Designing a minibinder against a Sphingomonas BLUF protein

A phenylalanine on a helix of the target, a BLUF domain-containing protein from Sphingomonas, sits amid a largely nonpolar patch bordered by arginines. The starting design, a 92-residue minibinder, lays four strands across this patch.

Target sequence: MLRICYTSQATDAGNPGQLLAITEASWELNRLAGITGLLLFDGRRFLQALEGPDAAVADCYGRIARDERHFDIRVIFNTAIARREFGDWSMRRRLLDQTRREAFRQTVMGDVAGVSDMHLRAFFVGFAALGEQ

Starting binder sequence: MKYKKQYDFGNFVIKKFVEETEDNVHLYAVVFKRDENGFLYIVAAALAEGDKLSEEVLKSYIKKLEKLAKNPKLSEELREVIKEFIEELKKQ

Co-folded model of the target and the binder:
Amino acid sequence: MLRICYTSQATDAGNPGQLLAITEASWELNRLAGITGLLLFDGRRFLQALEGPDAAVADCYGRIARDERHFDIRVIFNTAIARREFGDWSMRRRLLDQTRREAFRQTVMGDVAGVSDMHLRAFFVGFAALGEQ
Amino acid sequence: MKYKKQYDFGNFVIKKFVEETEDNVHLYAVVFKRDENGFLYIVAAALAEGDKLSEEVLKSYIKKLEKLAKNPKLSEELREVIKEFIEELKKQ
Repeated sequence: MLRICYTSQATDAGNPGQLLAITEASWELNRLAGITGLLLFDGRRFLQALEGPDAAVADCYGRIARDERHFDIRVIFNTAIARREFGDWSMRRRLLDQTRREAFRQTVMGDVAGVSDMHLRAFFVGFAALGEQ
Repeated sequence: MKYKKQYDFGNFVIKKFVEETEDNVHLYAVVFKRDENGFLYIVAAALAEGDKLSEEVLKSYIKKLEKLAKNPKLSEELREVIKEFIEELKKQ
């Protein structure tokens, strides 16, 4: 199995409707292909981990890398794995509500509490904390 | 309760923060790099856990950062920045 973790910037920052349309279009395809993970959006930046069968994850990432709705895509991890960290759910999505910034970080901390890879946990919590004062 | 401090090392920024509850504590270091437009992106991170804020958990935190500074997948520049951060922590 493969895990890819990347960060990127949204082309149309602050437009959550277009973002939801993108994620909805790929949702069933990812679920049927056995892809699990976590996707965060803070109104400007994405952070996503995707896990699953090698070919399925590589194909999914290939489509993500060509999507014009984001840019400045930077791979953090591209690693062969023996087991999933997000296997209890499909692709979970968390979008920052600007009026509830503390709740976003706390929700993400809960989402990754069971993740055994400490670096993976720290990346997700750190991302969720980027906009906090 | 949360504590947060930012450290600047030129093209790198390290944010240290502590999450403390009744039963545990988490010490984070999140390392960011600046791109040519000044935008920060995450390049490395470390986490230490304990039952409470103590000398033991602080030593564990330093050890995890030392391990990160030896990670061959990180650039030499980034490893040196992490070493500088470790030295700043030891002054405290």

That phenylalanine is the target's Phe123. All structures and binding outcomes here are computed predictions, not measurements. Each candidate changes the running best binder, and only improvements are carried forward.

1. Does tyrosine in place of Lys4, with methionine in place of Ile42, sacrifice binding strength? Yes, predicted strength falls sharply. Lys4, on the first strand, hydrogen-bonds to the backbone of target Glu132, while Ile42, on the fourth, rests against target Phe123 and Phe127. The candidate cannot be placed reliably, and this result alone cannot separate the two changes.

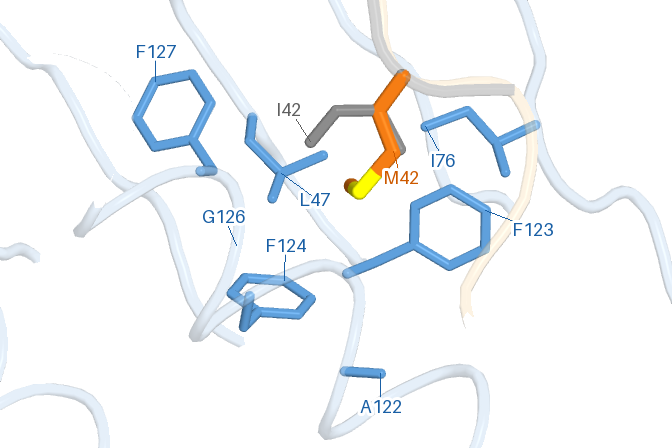
Methionine (orange) in place of Ile42 (gray), laid onto the earlier pose, with target residues including Phe123 and Phe127 in blue. Throughout, dashed lines are the polar contacts of just the one model drawn; the text follows the consensus of the predictions, so the two can differ.

2. Is methionine in place of Ile42, by itself, an upgrade? No, the prediction is more of a sidegrade. Methionine, also nonpolar, meets the same two phenylalanines. This suggests that the previous loss comes from the change at Lys4, alone or in combination.

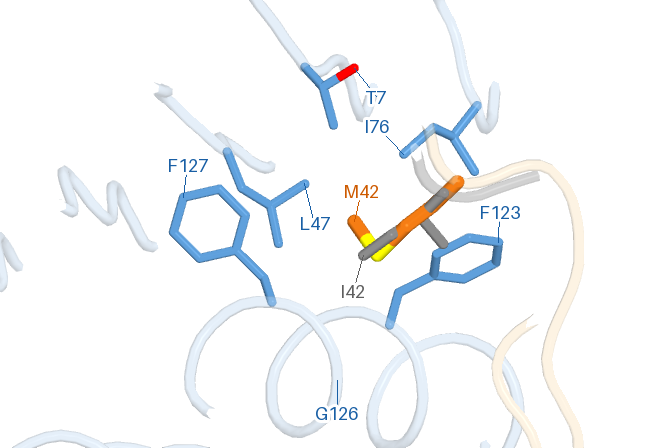
Methionine in place of Ile42, beside target Phe123 and Phe127.

3. Can you tell whether serine in place of Lys2 damages the interface? No, binding is expected to hold. This first-strand lysine has no stable partner, and serine only grazes target Arg105. Polar contacts rearrange around target Ala129 and Glu132 without net benefit, so Lys2 stays.

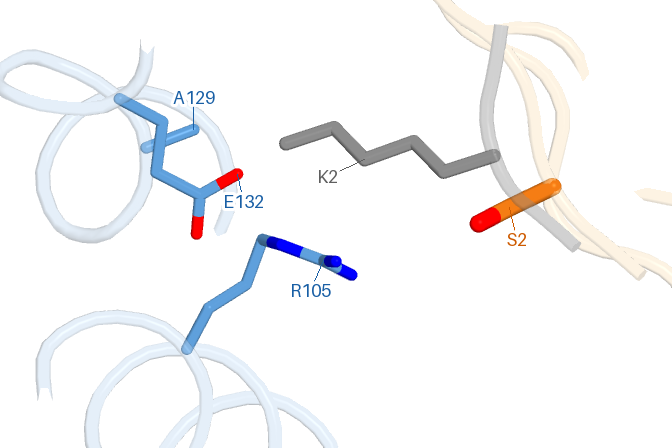
Serine in place of Lys2, with target Arg105, Ala129 and Glu132.

4. Is asparagine in place of Ala45 predicted to improve on the running best? No, it is a large step backward. Ala45, on the fourth strand, nestles against target Ala122 and Phe123. The candidate has no dependable pose, plausibly because a larger, polar side chain does not fit there.

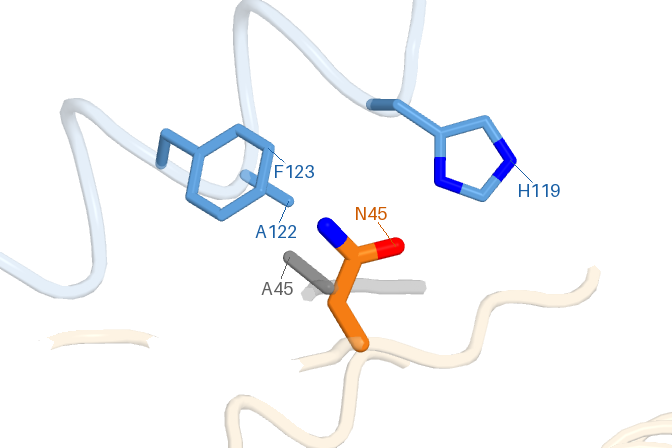
Asparagine in place of Ala45, near target His119, Ala122 and Phe123.

5. What is your best estimate: does phenylalanine in place of Asp35 strengthen, weaken or preserve binding? It weakens it, by this prediction. Asp35, on the third strand, lies near target Asp72, so removing a like charge might seem helpful. Yet the binder's placement becomes uncertain, and the contacts do not explain why.

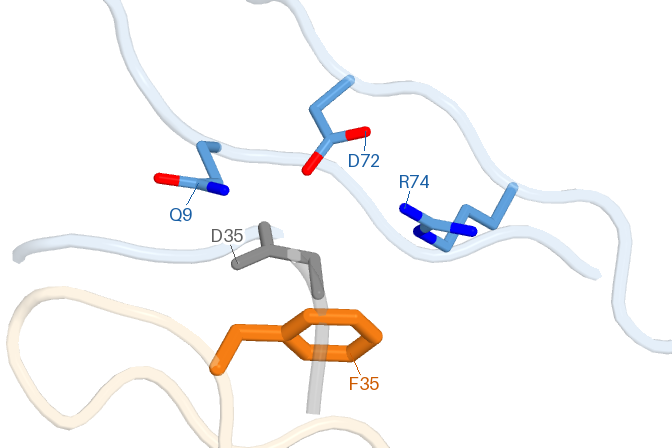
Phenylalanine in place of Asp35, with target Gln9, Asp72 and Arg74.

6. Does aspartate in place of Tyr28 sacrifice binding strength? Yes, a great deal of predicted strength is lost. The third-strand tyrosine covers target Ala122 and Val125. No convincing complex emerges with aspartate, whose short, charged side chain probably makes a poor cover for nonpolar surface.

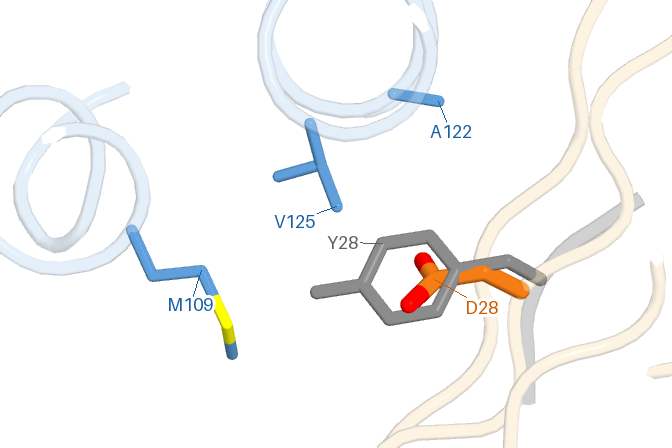
Aspartate in place of Tyr28, near target Ala122 and Val125.

7. Is phenylalanine in place of Tyr28, with glutamine in place of Leu47, an upgrade? No, it is a steep predicted downgrade, with no reliable pose. Phenylalanine keeps the ring but drops the hydroxyl. Glutamine brings polarity to the fourth strand, where leucine lies against target Met118 and Arg121. Either change could be responsible.

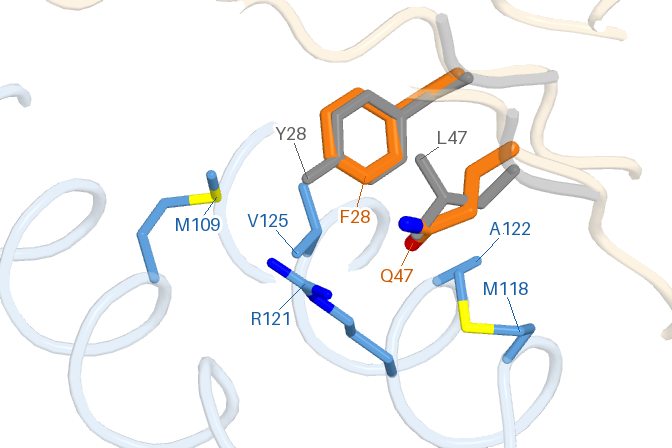
Phenylalanine in place of Tyr28 and glutamine in place of Leu47, with target Met118, Arg121, Ala122 and Val125.

8. Can you tell whether leucine in place of Ala44, with tryptophan in place of Ala45, damages the interface? Yes, predicted binding suffers badly. Ala44 only brushes target Phe123, while Ala45 sits against it. The enlarged pair finds no clear placement, which suggests crowding, though neither change is tested alone.

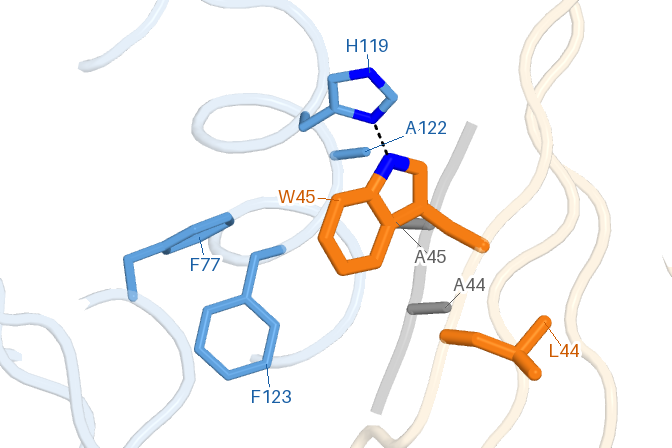
Leucine in place of Ala44 and tryptophan in place of Ala45, near target His119, Ala122 and Phe123.

9. Is leucine in place of Ala45, with isoleucine in place of Leu47, predicted to improve on the running best? No, it is a long step backward. The original residues meet the target helix between Met118 and Phe123, and the candidate's pose is uncertain. Isoleucine may contribute, but every candidate that enlarges position 45 has fared poorly, suggesting limited room.

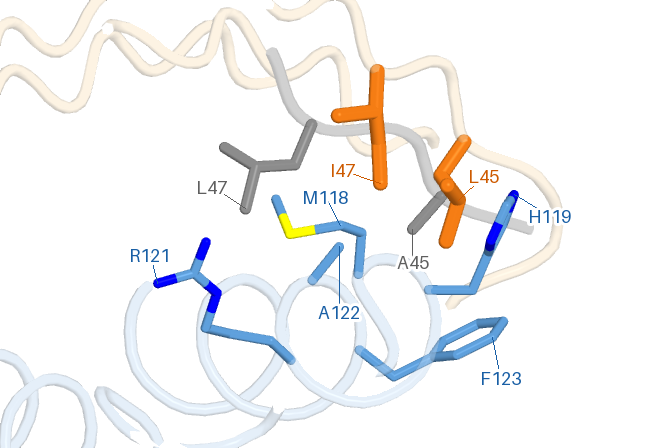
Leucine in place of Ala45 and isoleucine in place of Leu47, with target Met118, Ala122 and Phe123.

10. Would you estimate that aspartate in place of Ala44, with valine in place of Leu47, strengthens, weakens or preserves binding? It strengthens it greatly, by this prediction. Asp44 hydrogen-bonds to target His119 and leans on target Phe123. Val47 keeps contact with target Met118 and trades Arg121 for Ala122. Elsewhere, binder Asp35 no longer lies close to target Asp72, and binder Glu49 loses its salt bridge to target Arg121. The new hydrogen bond and the compact valine may both help, and both changes are carried forward.

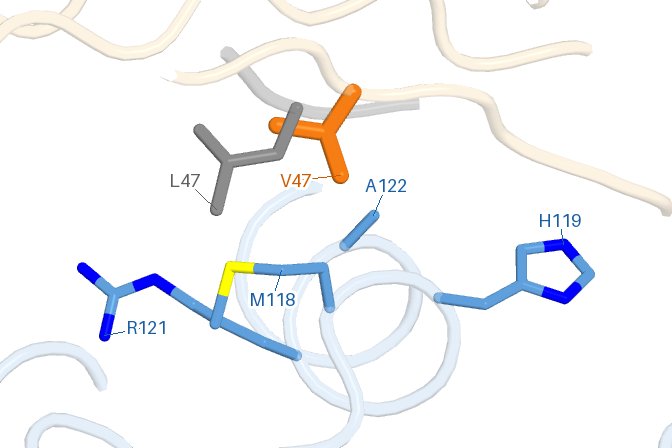
Valine in place of Leu47, beside target Met118, Arg121 and Ala122.

11. Does methionine in place of Phe17 sacrifice binding strength? No, predicted strength improves. This second-strand position shifts its contact from target Val125 to Ala129, whose backbone also gains a hydrogen bond from binder Lys15. A flexible chain may follow the helix better than a rigid ring. Met17 joins the running best.

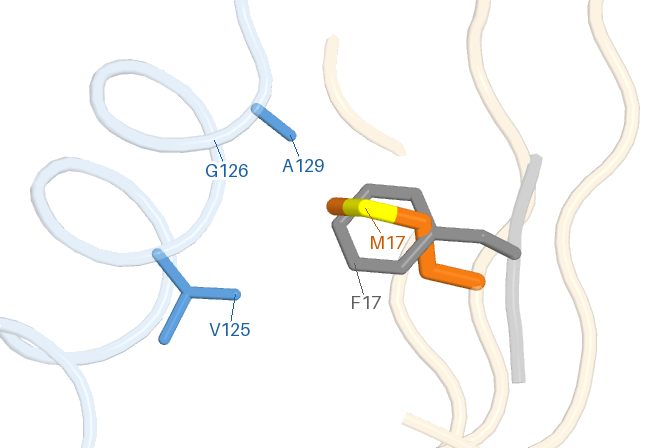
Methionine in place of Phe17, near target Val125 and Ala129.

12. Is valine in place of Ile42 an upgrade? No, it is a predicted downgrade. Valine still touches target Phe123 and exchanges Gly126 for Phe127, but binder Ala45 loses contact with target Ala122. Since methionine is tolerated in the starting design, valine may simply be too small.

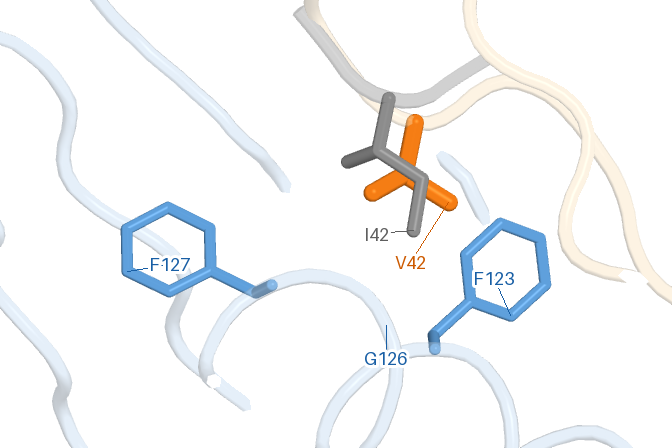
Valine in place of Ile42, with target Phe123, Gly126 and Phe127.

13. Can you tell whether lysine in place of Gln6, with alanine in place of Asp44, damages the interface? Yes, binding is expected to suffer. Position 6, on the first strand, loses a faint contact with target Glu132, and alanine cannot keep the hydrogen bond to target His119. Binder Met17 and Ala45 also lose packing. The result is consistent with a useful Asp44, without isolating it.

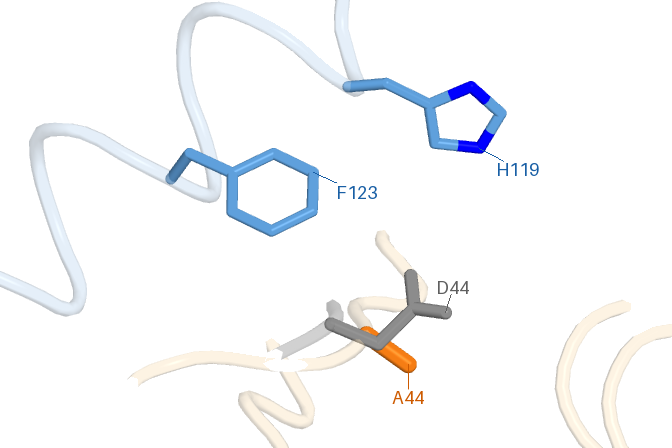
Alanine in place of Asp44, beside target His119 and Phe123.

14. Is tryptophan in place of Phe39 predicted to improve on the running best? No, it is a step backward. Either ring on the fourth strand lies against target Arg44, but with tryptophan, binder Tyr41 and Ile42 lose contact with target Arg45 and Gly126, respectively. The larger ring may displace its neighbours.

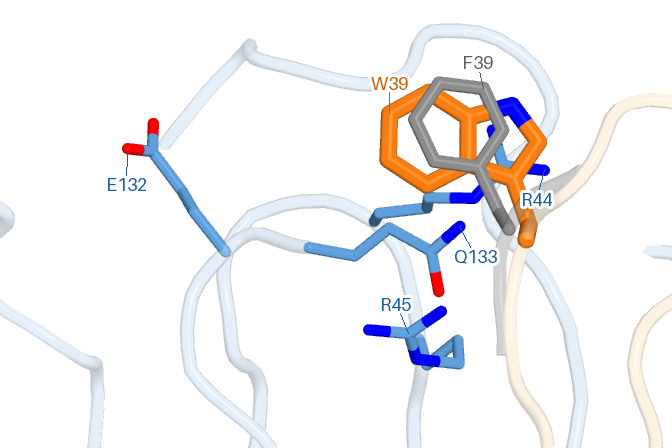
Tryptophan in place of Phe39, near target Arg44 and Arg45.

15. What is your best estimate: does histidine in place of Met17, with tyrosine in place of Asp44, strengthen, weaken or preserve binding? It weakens it, by this prediction. Histidine gives up target Ala129 and only skims Val125, while tyrosine loses the hydrogen bond to target His119. The salt bridge from binder Lys4 to target Glu132 also disappears, along with some outlying packing. Both changes could contribute.

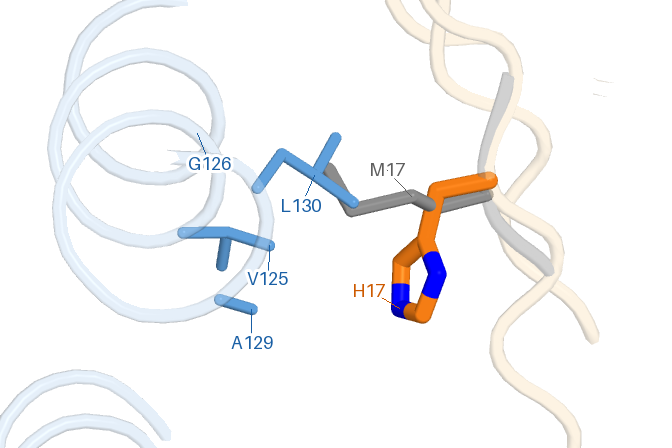
Histidine in place of Met17, with target Val125 and Ala129.

16. Does methionine in place of Lys15 sacrifice binding strength? No, predicted strength rises. The second-strand lysine hydrogen-bonds to the backbone of target Ala129 and Glu132, whereas methionine settles against target Ala129 and Leu130. Covering nonpolar surface may be worth more than hydrogen bonds for which water competes. Met15 is carried forward.

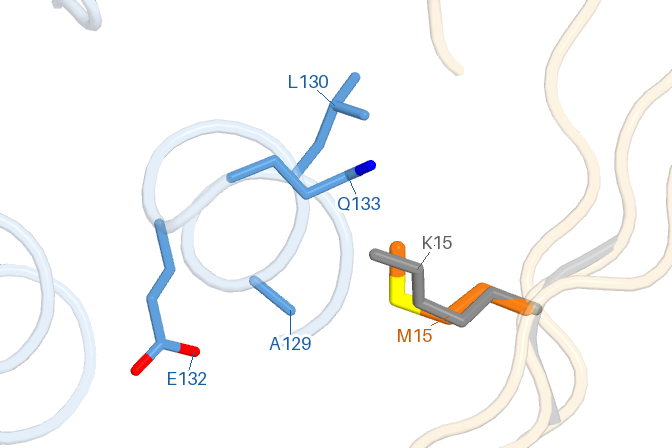
Methionine in place of Lys15, beside target Ala129, Leu130 and Glu132.

17. Is serine in place of Lys2 an upgrade on this running best? No, it is predicted to be a sidegrade. Where lysine has no lasting contact, serine now hydrogen-bonds to target Arg105. Other hydrogen bonds appear too, but packing against target Met109 and Arg45 is lost, and binder Asp35 again nears target Asp72. Gains and losses seem to cancel, and Lys2 stays.

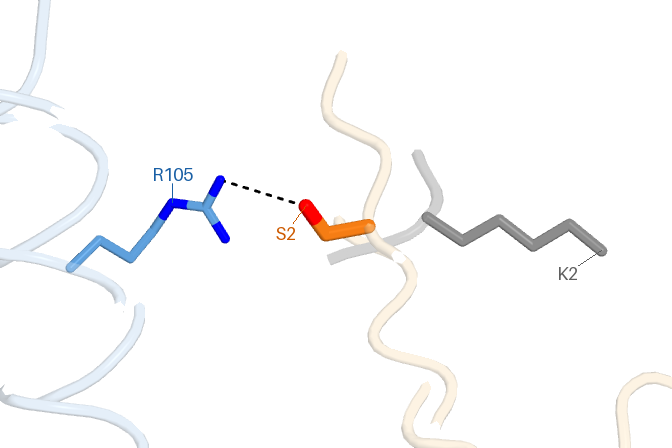
Serine in place of Lys2, with target Arg105.

The best design overall is candidate 16, which carries Met15, Met17, Asp44 and Val47. It is predicted to bind far better than the start, with a confidently modelled interface.

Final binder sequence: MKYKKQYDFGNFVIMKMVEETEDNVHLYAVVFKRDENGFLYIVDAAVAEGDKLSEEVLKSYIKKLEKLAKNPKLSEELREVIKEFIEELKKQ

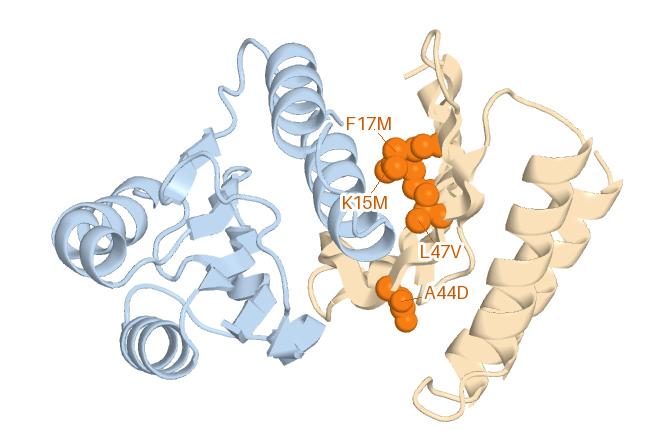
The final complex, with the target pale blue, the binder pale orange and the side chains that differ from the start as orange spheres.

The predictions favor a closely fitted, mostly nonpolar binder face over the target helix from Met118 to Leu130. At its centre, they favor a small alanine at binder position 45 and a side chain of isoleucine's size at 42, against target Phe123. Binder Tyr28 covers target Ala122 and Val125, flexible methionines at 15 and 17 flank target Ala129, and Val47 meets target Met118.

Polar groups fit where they have partners: binder Asp44 with target His119, binder Lys4 with target Glu132, and binder Tyr41 with target Arg74. Asp44 and Val47 are supported as a pair, since neither is tested alone.

The predictions argue against shrinking position 42 to valine, and against aspartate at 28, phenylalanine at 35, tryptophan at 39 or added bulk at 45.